User: How does a binder grip a site where exposed hydrophobic side chains lie among charged residues and open backbone groups? The target is protein Ta0236 from Thermoplasma acidophilum, and the binder is an 81-residue minibinder.

Target sequence: MHDLIMSMAEVDISLDIGTKAVRLARAAASSYLRNEKLPDPPADPIFQEKHGVFTTINTYPGNTLRGCIGFPEPYYPLGEGIIRSSIYAATEDPRFEPMKIDEISHVTFEVSILTQPVEITVNPEDRPKAVHIGRDGLIAVYNGASGLLLPQVATEYRMNPEEFLEALCEKAGLWEGCWKYKKVKISKFQATVFGEKDPEGVVEKR

Starting binder: DVEELYRQLIELYRQLQANPDPAERERIIREFTRIYERFKRLLREEVRTGRYDPRRRGRLGDPNRAFVWDPDFNTYIPVNI

In silico complex, binder last:
């Protein structure tokens, strides 16, 4: 019991929590666009914990990117992070014009919840073995420089663990092979993604 | 061009992080705001004309292509797109 509880302390976010997260994102953007009071986060403890988070808004039907903004580092409590990222994805994405309220029924919301990072503490030559492609995102920190890659970057670019670590070095503005140096701190995290099937519709885990 | 404006924004952001005195901070924020409005205008044009593909998640090394104003701290903060 004790050992199982400790080993399972990470991170399986239920569909119930994911549904609340996505509903919060839609409500936050909708309320902001209507110039109404923003929703309160759900009471569930996870919404008071600091997590990295992204809100993605896609057109519906069509399923093309309409806005995506996030806070990859766990600076805010999750509830606040969802509210902020949703409003920003709707109105502050520099690639798109700010959303108008009449668009809200023609988009789907998706929330990506990031786990708190855990440092990879193995010897540098073994770091690739600690990286699970498609599951893990990565963070590198060295002498004030930092970089972060979301888990899907590795799958989208068909990277193996060494390639993913090299891409992380480039992201951080560090040198080729930076991950082989023990003073470069490398951490991993996961992202759990929930999204609407259609506007205001059923939320699914992705 | 869009990339040059982005480099200017990053430099101004670094100057903000250096904790300048209030008058210099205000000057930097005004300049940042001016350049960021131009950056957004040009980026949206490149998206509209197909010169920039927004689905291409910032090819490696582009995590901070957006900034938002944080009224609680009276500063710009970087956000990921």

Advisor: It has to cover the nonpolar surface while supplying partners for any polar groups it takes out of water. The structures and effects discussed here come from a structural model, so they are plausible predictions that no measurement has confirmed.

At the start, the binder's second helix lies against the target loop from P94 to E97. Its first strand meets target Y88, E92 and P94, and its second runs beside target I69 to P72.

User: What does V47->I + G61->L + N80->L do?

Advisor: Binder V47 grazes target R95, and G61 has no lasting contact. Binder N80 rests on target F54 and P72 and shares a backbone hydrogen bond with G70. Computed binding probably goes down, so the start remains the parent, the best design so far on which each variant is built.

The new I47 meets target R95, L61 reaches E170, and L80 adds L148, but binder Y52 leaves target R95. These contacts do not readily explain a loss.

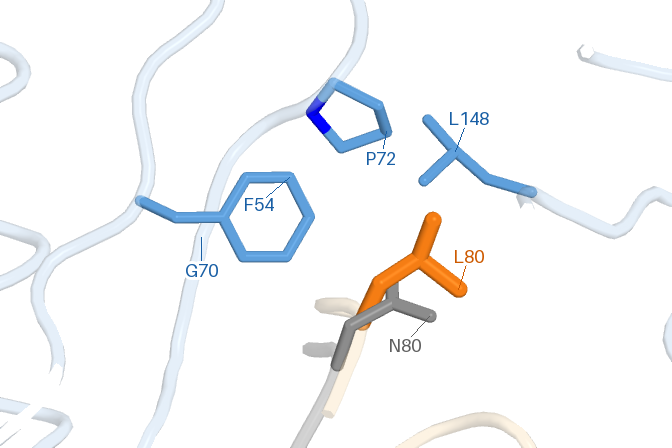
N80->L with target F54, G70, P72 and L148, showing the old side chain in gray, the new one in orange and target residues in blue. In every panel, a dashed line is a polar contact in that particular model; the text goes by what most predictions agree on, which may be fewer bonds.

User: And R55->D + V68->T?

Advisor: Binder R55 only brushes target L65, while V68 sits against target Y88 and E92. The modelled interface deteriorates. D55 hydrogen-bonds to the backbone of target L65, but T68 loses E92, and binder R44 and I81 each give up a contact with target P94. Threonine puts a hydroxyl where valine has a methyl, which may suit this spot poorly, though neither change is tested alone.

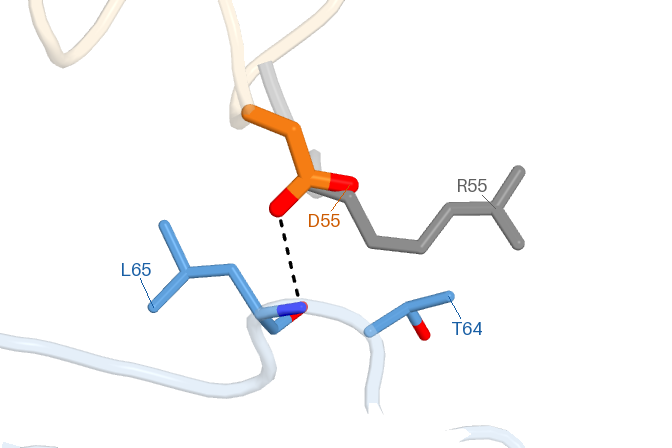
R55->D beside target T64 and L65.

User: How about P54->D + N80->L?

Advisor: Binder P54 lies on target F96, and N80 on target F54 and P72. The pair is predicted to diminish binding. D54 contacts target L65 instead of F96, and L80 again adds L148. Giving up a rigid, nonpolar ring beside an aromatic residue may cost more than the new contacts return.

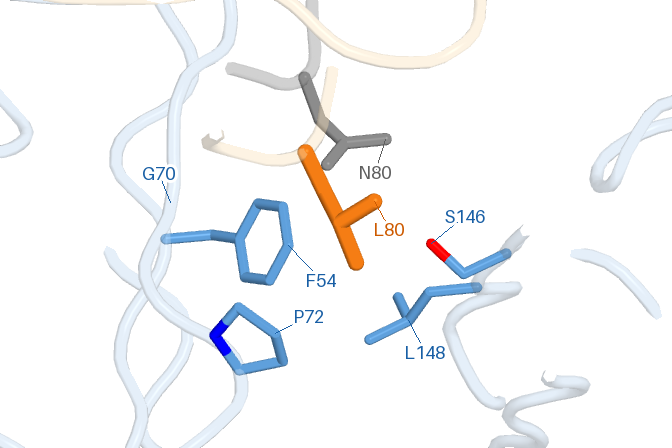
N80->L among target F54, G70, P72, S146 and L148.

User: What happens with P63->D + V68->E + I81->Q?

Advisor: Binder P63 skims target K171, V68 contacts Y88 and E92, and I81 nestles against I69, P94 and R95. This is a predicted loss, and the binder shifts position.

D63 forms salt bridges with target R95 and K171, and E68 hydrogen-bonds to Y88. However, Q81 leaves the isoleucine's site, and binder V79 comes off target I69 and F71. The added polar bonds apparently cannot replace that hydrophobic packing.

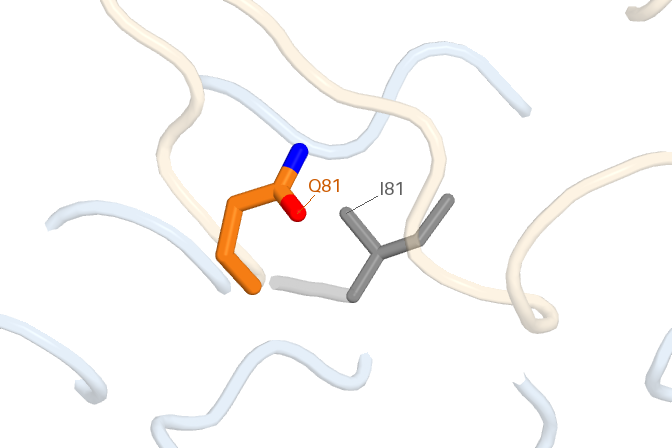
I81->Q, with the old binder overlaid on the new pose.

User: What about I81->L alone?

Advisor: The isoleucine is the binder's terminal residue, touching target I69, P94 and R95. Computed binding goes up, and this variant becomes the parent. Leucine keeps the same partners, while binder V79 gains target Y88. Both side chains are nonpolar and equal in size, so the benefit probably comes from shape: branching farther from the backbone may let the neighbouring strand settle better.

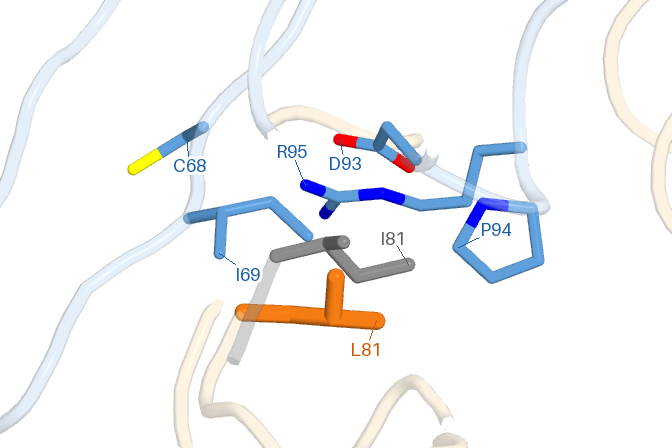
I81->L with target C68, I69, D93, P94 and R95.

User: What does R65->M + N80->Y do?

Advisor: Binder R65 hydrogen-bonds to target S146, and N80 contacts target F54, G70 and P72. The modelled interface improves, and both changes carry forward.

Y80 keeps those contacts, including the backbone bond, and adds target L148. M65 has no stable partner, and binder N64 loses its bond to the backbone of target K171. A broad aromatic ring plausibly covers this nonpolar patch better than asparagine or leucine, although the methionine's share is unknown.

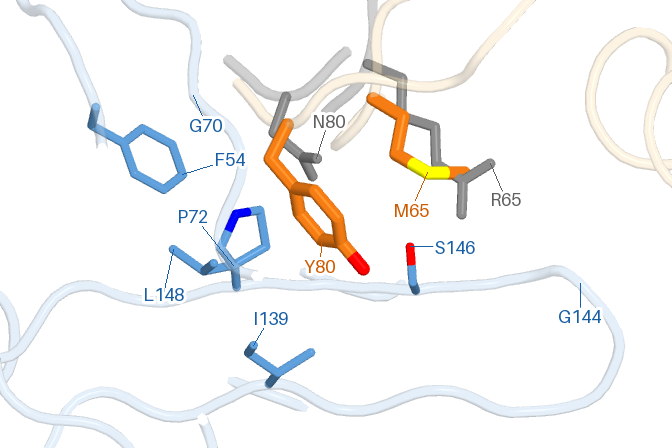
N80->Y + R65->M near target F54, G70, P72, S146 and L148.

User: And V68->Q + Y80->L?

Advisor: Binder V68 rests on target Y88 and E92, and Y80 covers target F54, P72 and L148. Computed binding goes down sharply, and the pose moves.

Q68 retains only target Y88. L80 keeps target F54 and G70 but trades P72 and L148 for L150, and the binder's second helix loses contacts with target P94 and R95. The missing ring, the longer polar glutamine, or both may unseat the binder.

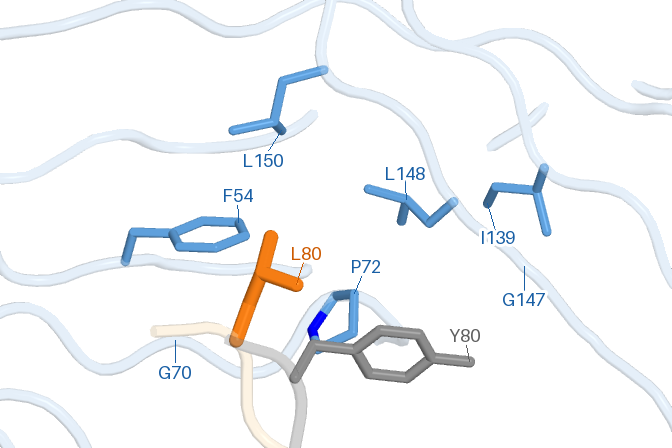
Y80->L with target F54, G70, P72, L148 and L150.

User: What about P54->Q?

Advisor: In this parent, binder P54 touches target L65 and F96. Computed binding is essentially unchanged, so proline stays. Glutamine keeps both partners, and binder Y52 gains a hydrogen bond to target R95. The ring itself therefore seems dispensable. If the earlier aspartate does harm, its charge or its departure from target F96 is the likelier cause.

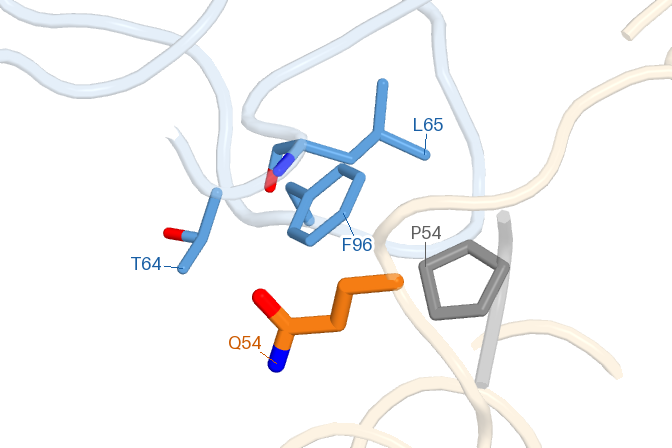
P54->Q near target T64, L65 and F96, with the old binder overlaid on the new pose.

User: How does R55->D + D62->R + L81->M fare?

Advisor: Binder R55 grazes target T64 and L65, D62 brushes K171, and L81 lies on P94 and R95. The combination is predicted to boost binding and becomes the parent.

D55 settles against target T64 and hydrogen-bonds to the L65 backbone. M81 keeps target P94 and R95, R62 only skims E170 and K171, and binder L60 gains a backbone bond with target K171. The short aspartate may help anchor the binder's loop, but it also appears in an earlier losing variant, and no single change can take the credit.

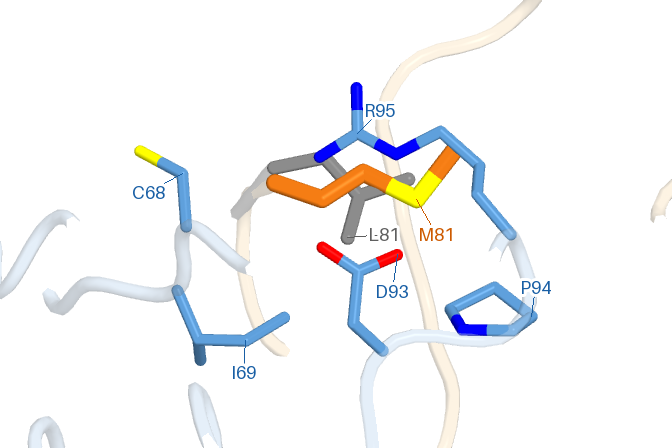
L81->M beside target C68, I69, D93, P94 and R95.

User: What follows from R44->Q + V68->W?

Advisor: Binder R44 hydrogen-bonds to the backbone of target P94 and F96, lies along R95 to E97, and forms a salt bridge with E97. Binder V68 meets target Y88 and E92. The predicted loss is large.

The binder cannot be placed reliably, so there are no new contacts to interpret. Glutamine lacks arginine's charge and reach, and tryptophan may be too bulky for the valine's place. Either could be responsible.

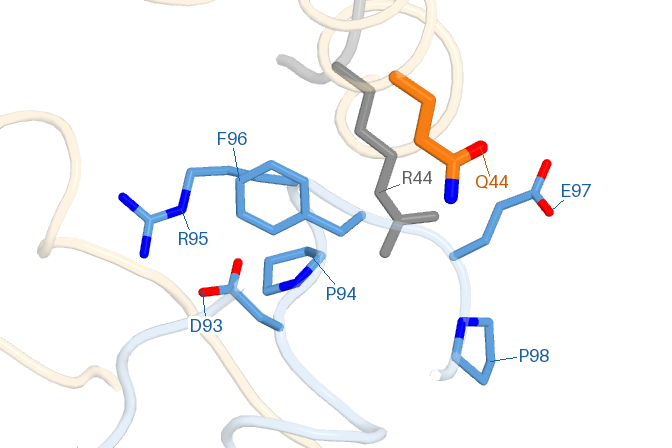
R44->Q with the target loop from D93 to P98.

User: And R57->A + L60->A?

Advisor: Binder R57 has no persistent partner, and L60 bonds through its backbone to target K171. Computed binding holds about level, and the parent stays. A57 grazes target R95 and A60 meets E170. Binder R59 gains a salt bridge with target E170, while D55 loses its bond to L65. The loop seems able to exchange contacts at little cost.

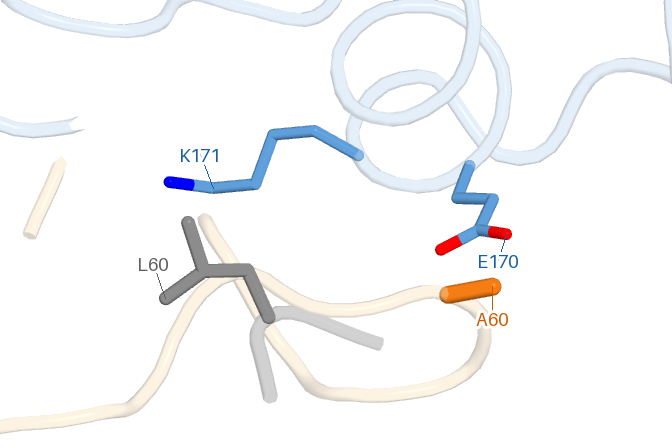
L60->A near target E170 and K171, with the old binder overlaid on the new pose.

User: What about R57->Q + R62->A + M65->Q?

Advisor: Binder R57 is unengaged, R62 skims target E170 and K171, and M65 brushes S146. There is no clear predicted gain or loss, so none is kept. Q65 hydrogen-bonds to target S146, Q57 grazes K171, and A62 has no regular partner. Binder L60 loses its backbone bond to target K171, which may offset the new bond.

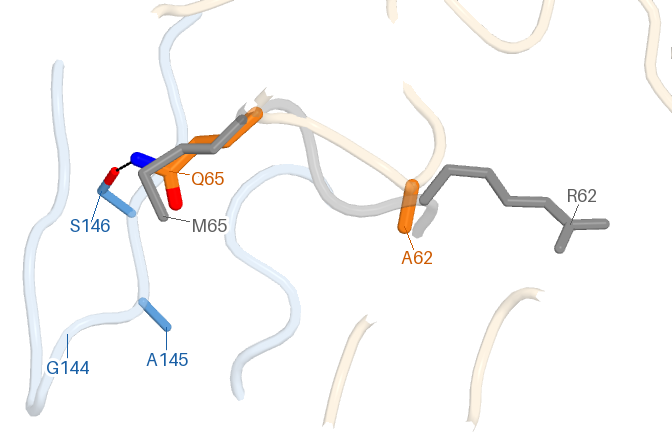
M65->Q + R62->A with target G144, A145 and S146.

User: What does R14->Q + R56->F + L60->M do?

Advisor: Binder R14 and R56 lightly touch target N143 and Y157 respectively, and L60 has its backbone bond to K171. The modelled interface is about as good as before, and the parent stands.

Q14 makes no lasting contact, F56 lies on target Y157, and M60 reaches V153, Y157 and M159. Binder N64 and Y80 lose packing against target G147 and S146, so the extra hydrophobic contact may simply be a trade.

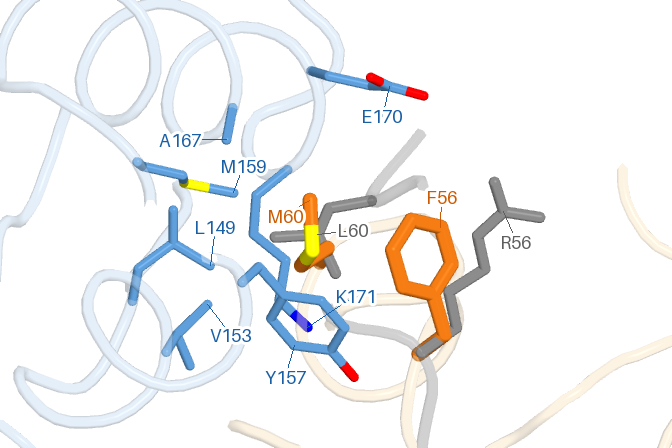
L60->M + R56->F near target V153, Y157, M159 and K171.

User: How about F67->H + V68->W?

Advisor: Binder F67 just reaches target E92, while V68 sits on Y88 and E92. The modelled interface deteriorates severely, and the binder is displaced.

H67 grazes target G144. W68 moves to target P72, E73, I139 and S146 and hydrogen-bonds to Y75, while binder F39 and R44 lose contacts with target P94. Tryptophan probably cannot fit where valine does, consistent with the other W68 variant, though neither isolates it.

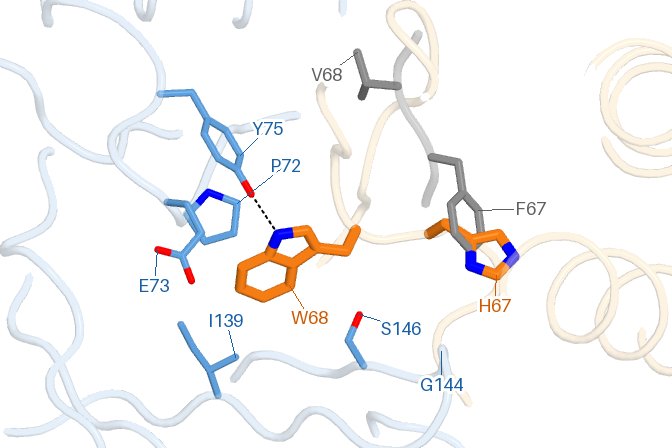
V68->W + F67->H with target P72, E73, Y75, I139, G144 and S146, the old binder overlaid on the new pose.

User: And L43->N + D55->W + N64->I?

Advisor: Binder L43 covers target P94 and R95, D55 engages target T64 and L65, and N64 rests on G147 and K171. Computed binding goes down steeply.

N43 hydrogen-bonds to the backbone of target P94, W55 spreads over T64, L65 and F96, and I64 only brushes P94. Binder F39 leaves target P94, and R44 loses its bond there while gaining one to D93. Weakened helix packing is a plausible cause, but the loop changes may contribute.

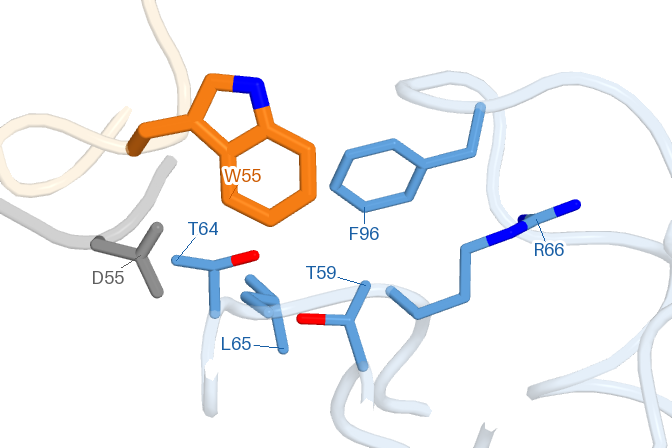
D55->W among target T59, T64, L65, R66 and F96.

User: Which design is best overall?

Advisor: The current parent, carrying R55->D + D62->R + R65->M + N80->Y + I81->M, shows a large predicted gain over the start and has a confidently modelled interface.

Its sequence is: DVEELYRQLIELYRQLQANPDPAERERIIREFTRIYERFKRLLREEVRTGRYDPDRRGRLGRPNMAFVWDPDFNTYIPVYM

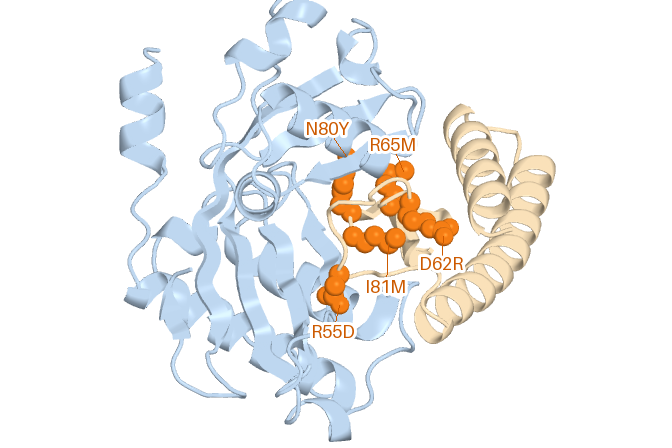
The whole final complex, with the target pale blue, the binder pale orange and side chains that differ from the start as orange spheres.

User: So what does this target want from a binder?

Advisor: The predictions favor nonpolar cover on target P94, supplied by binder F39, L43 and A66, with arginine at 44 bonding to that loop's backbone and pairing with target E97. At binder position 81 they favor a hydrophobic side chain: leucine beats isoleucine, and methionine serves in the best design. They also favor V79 against target I69, F71 and Y88, and tyrosine at 80 over target F54, P72 and L148, with its backbone bonded to G70.

Binder position 68 appears to suit a small nonpolar residue, since every replacement of valine, always made alongside other changes, accompanies a predicted loss. The binder's long loop is more tolerant, with aspartate at 55 bonding to the backbone of target L65 in the best design.

The predictions argue against polar or bulky residues at 68, leucine at 80, and polar amides at 43, 44 or 81, though all of this rests on combined changes. New contacts elsewhere do not appear to make up for a loosened grip on target P94.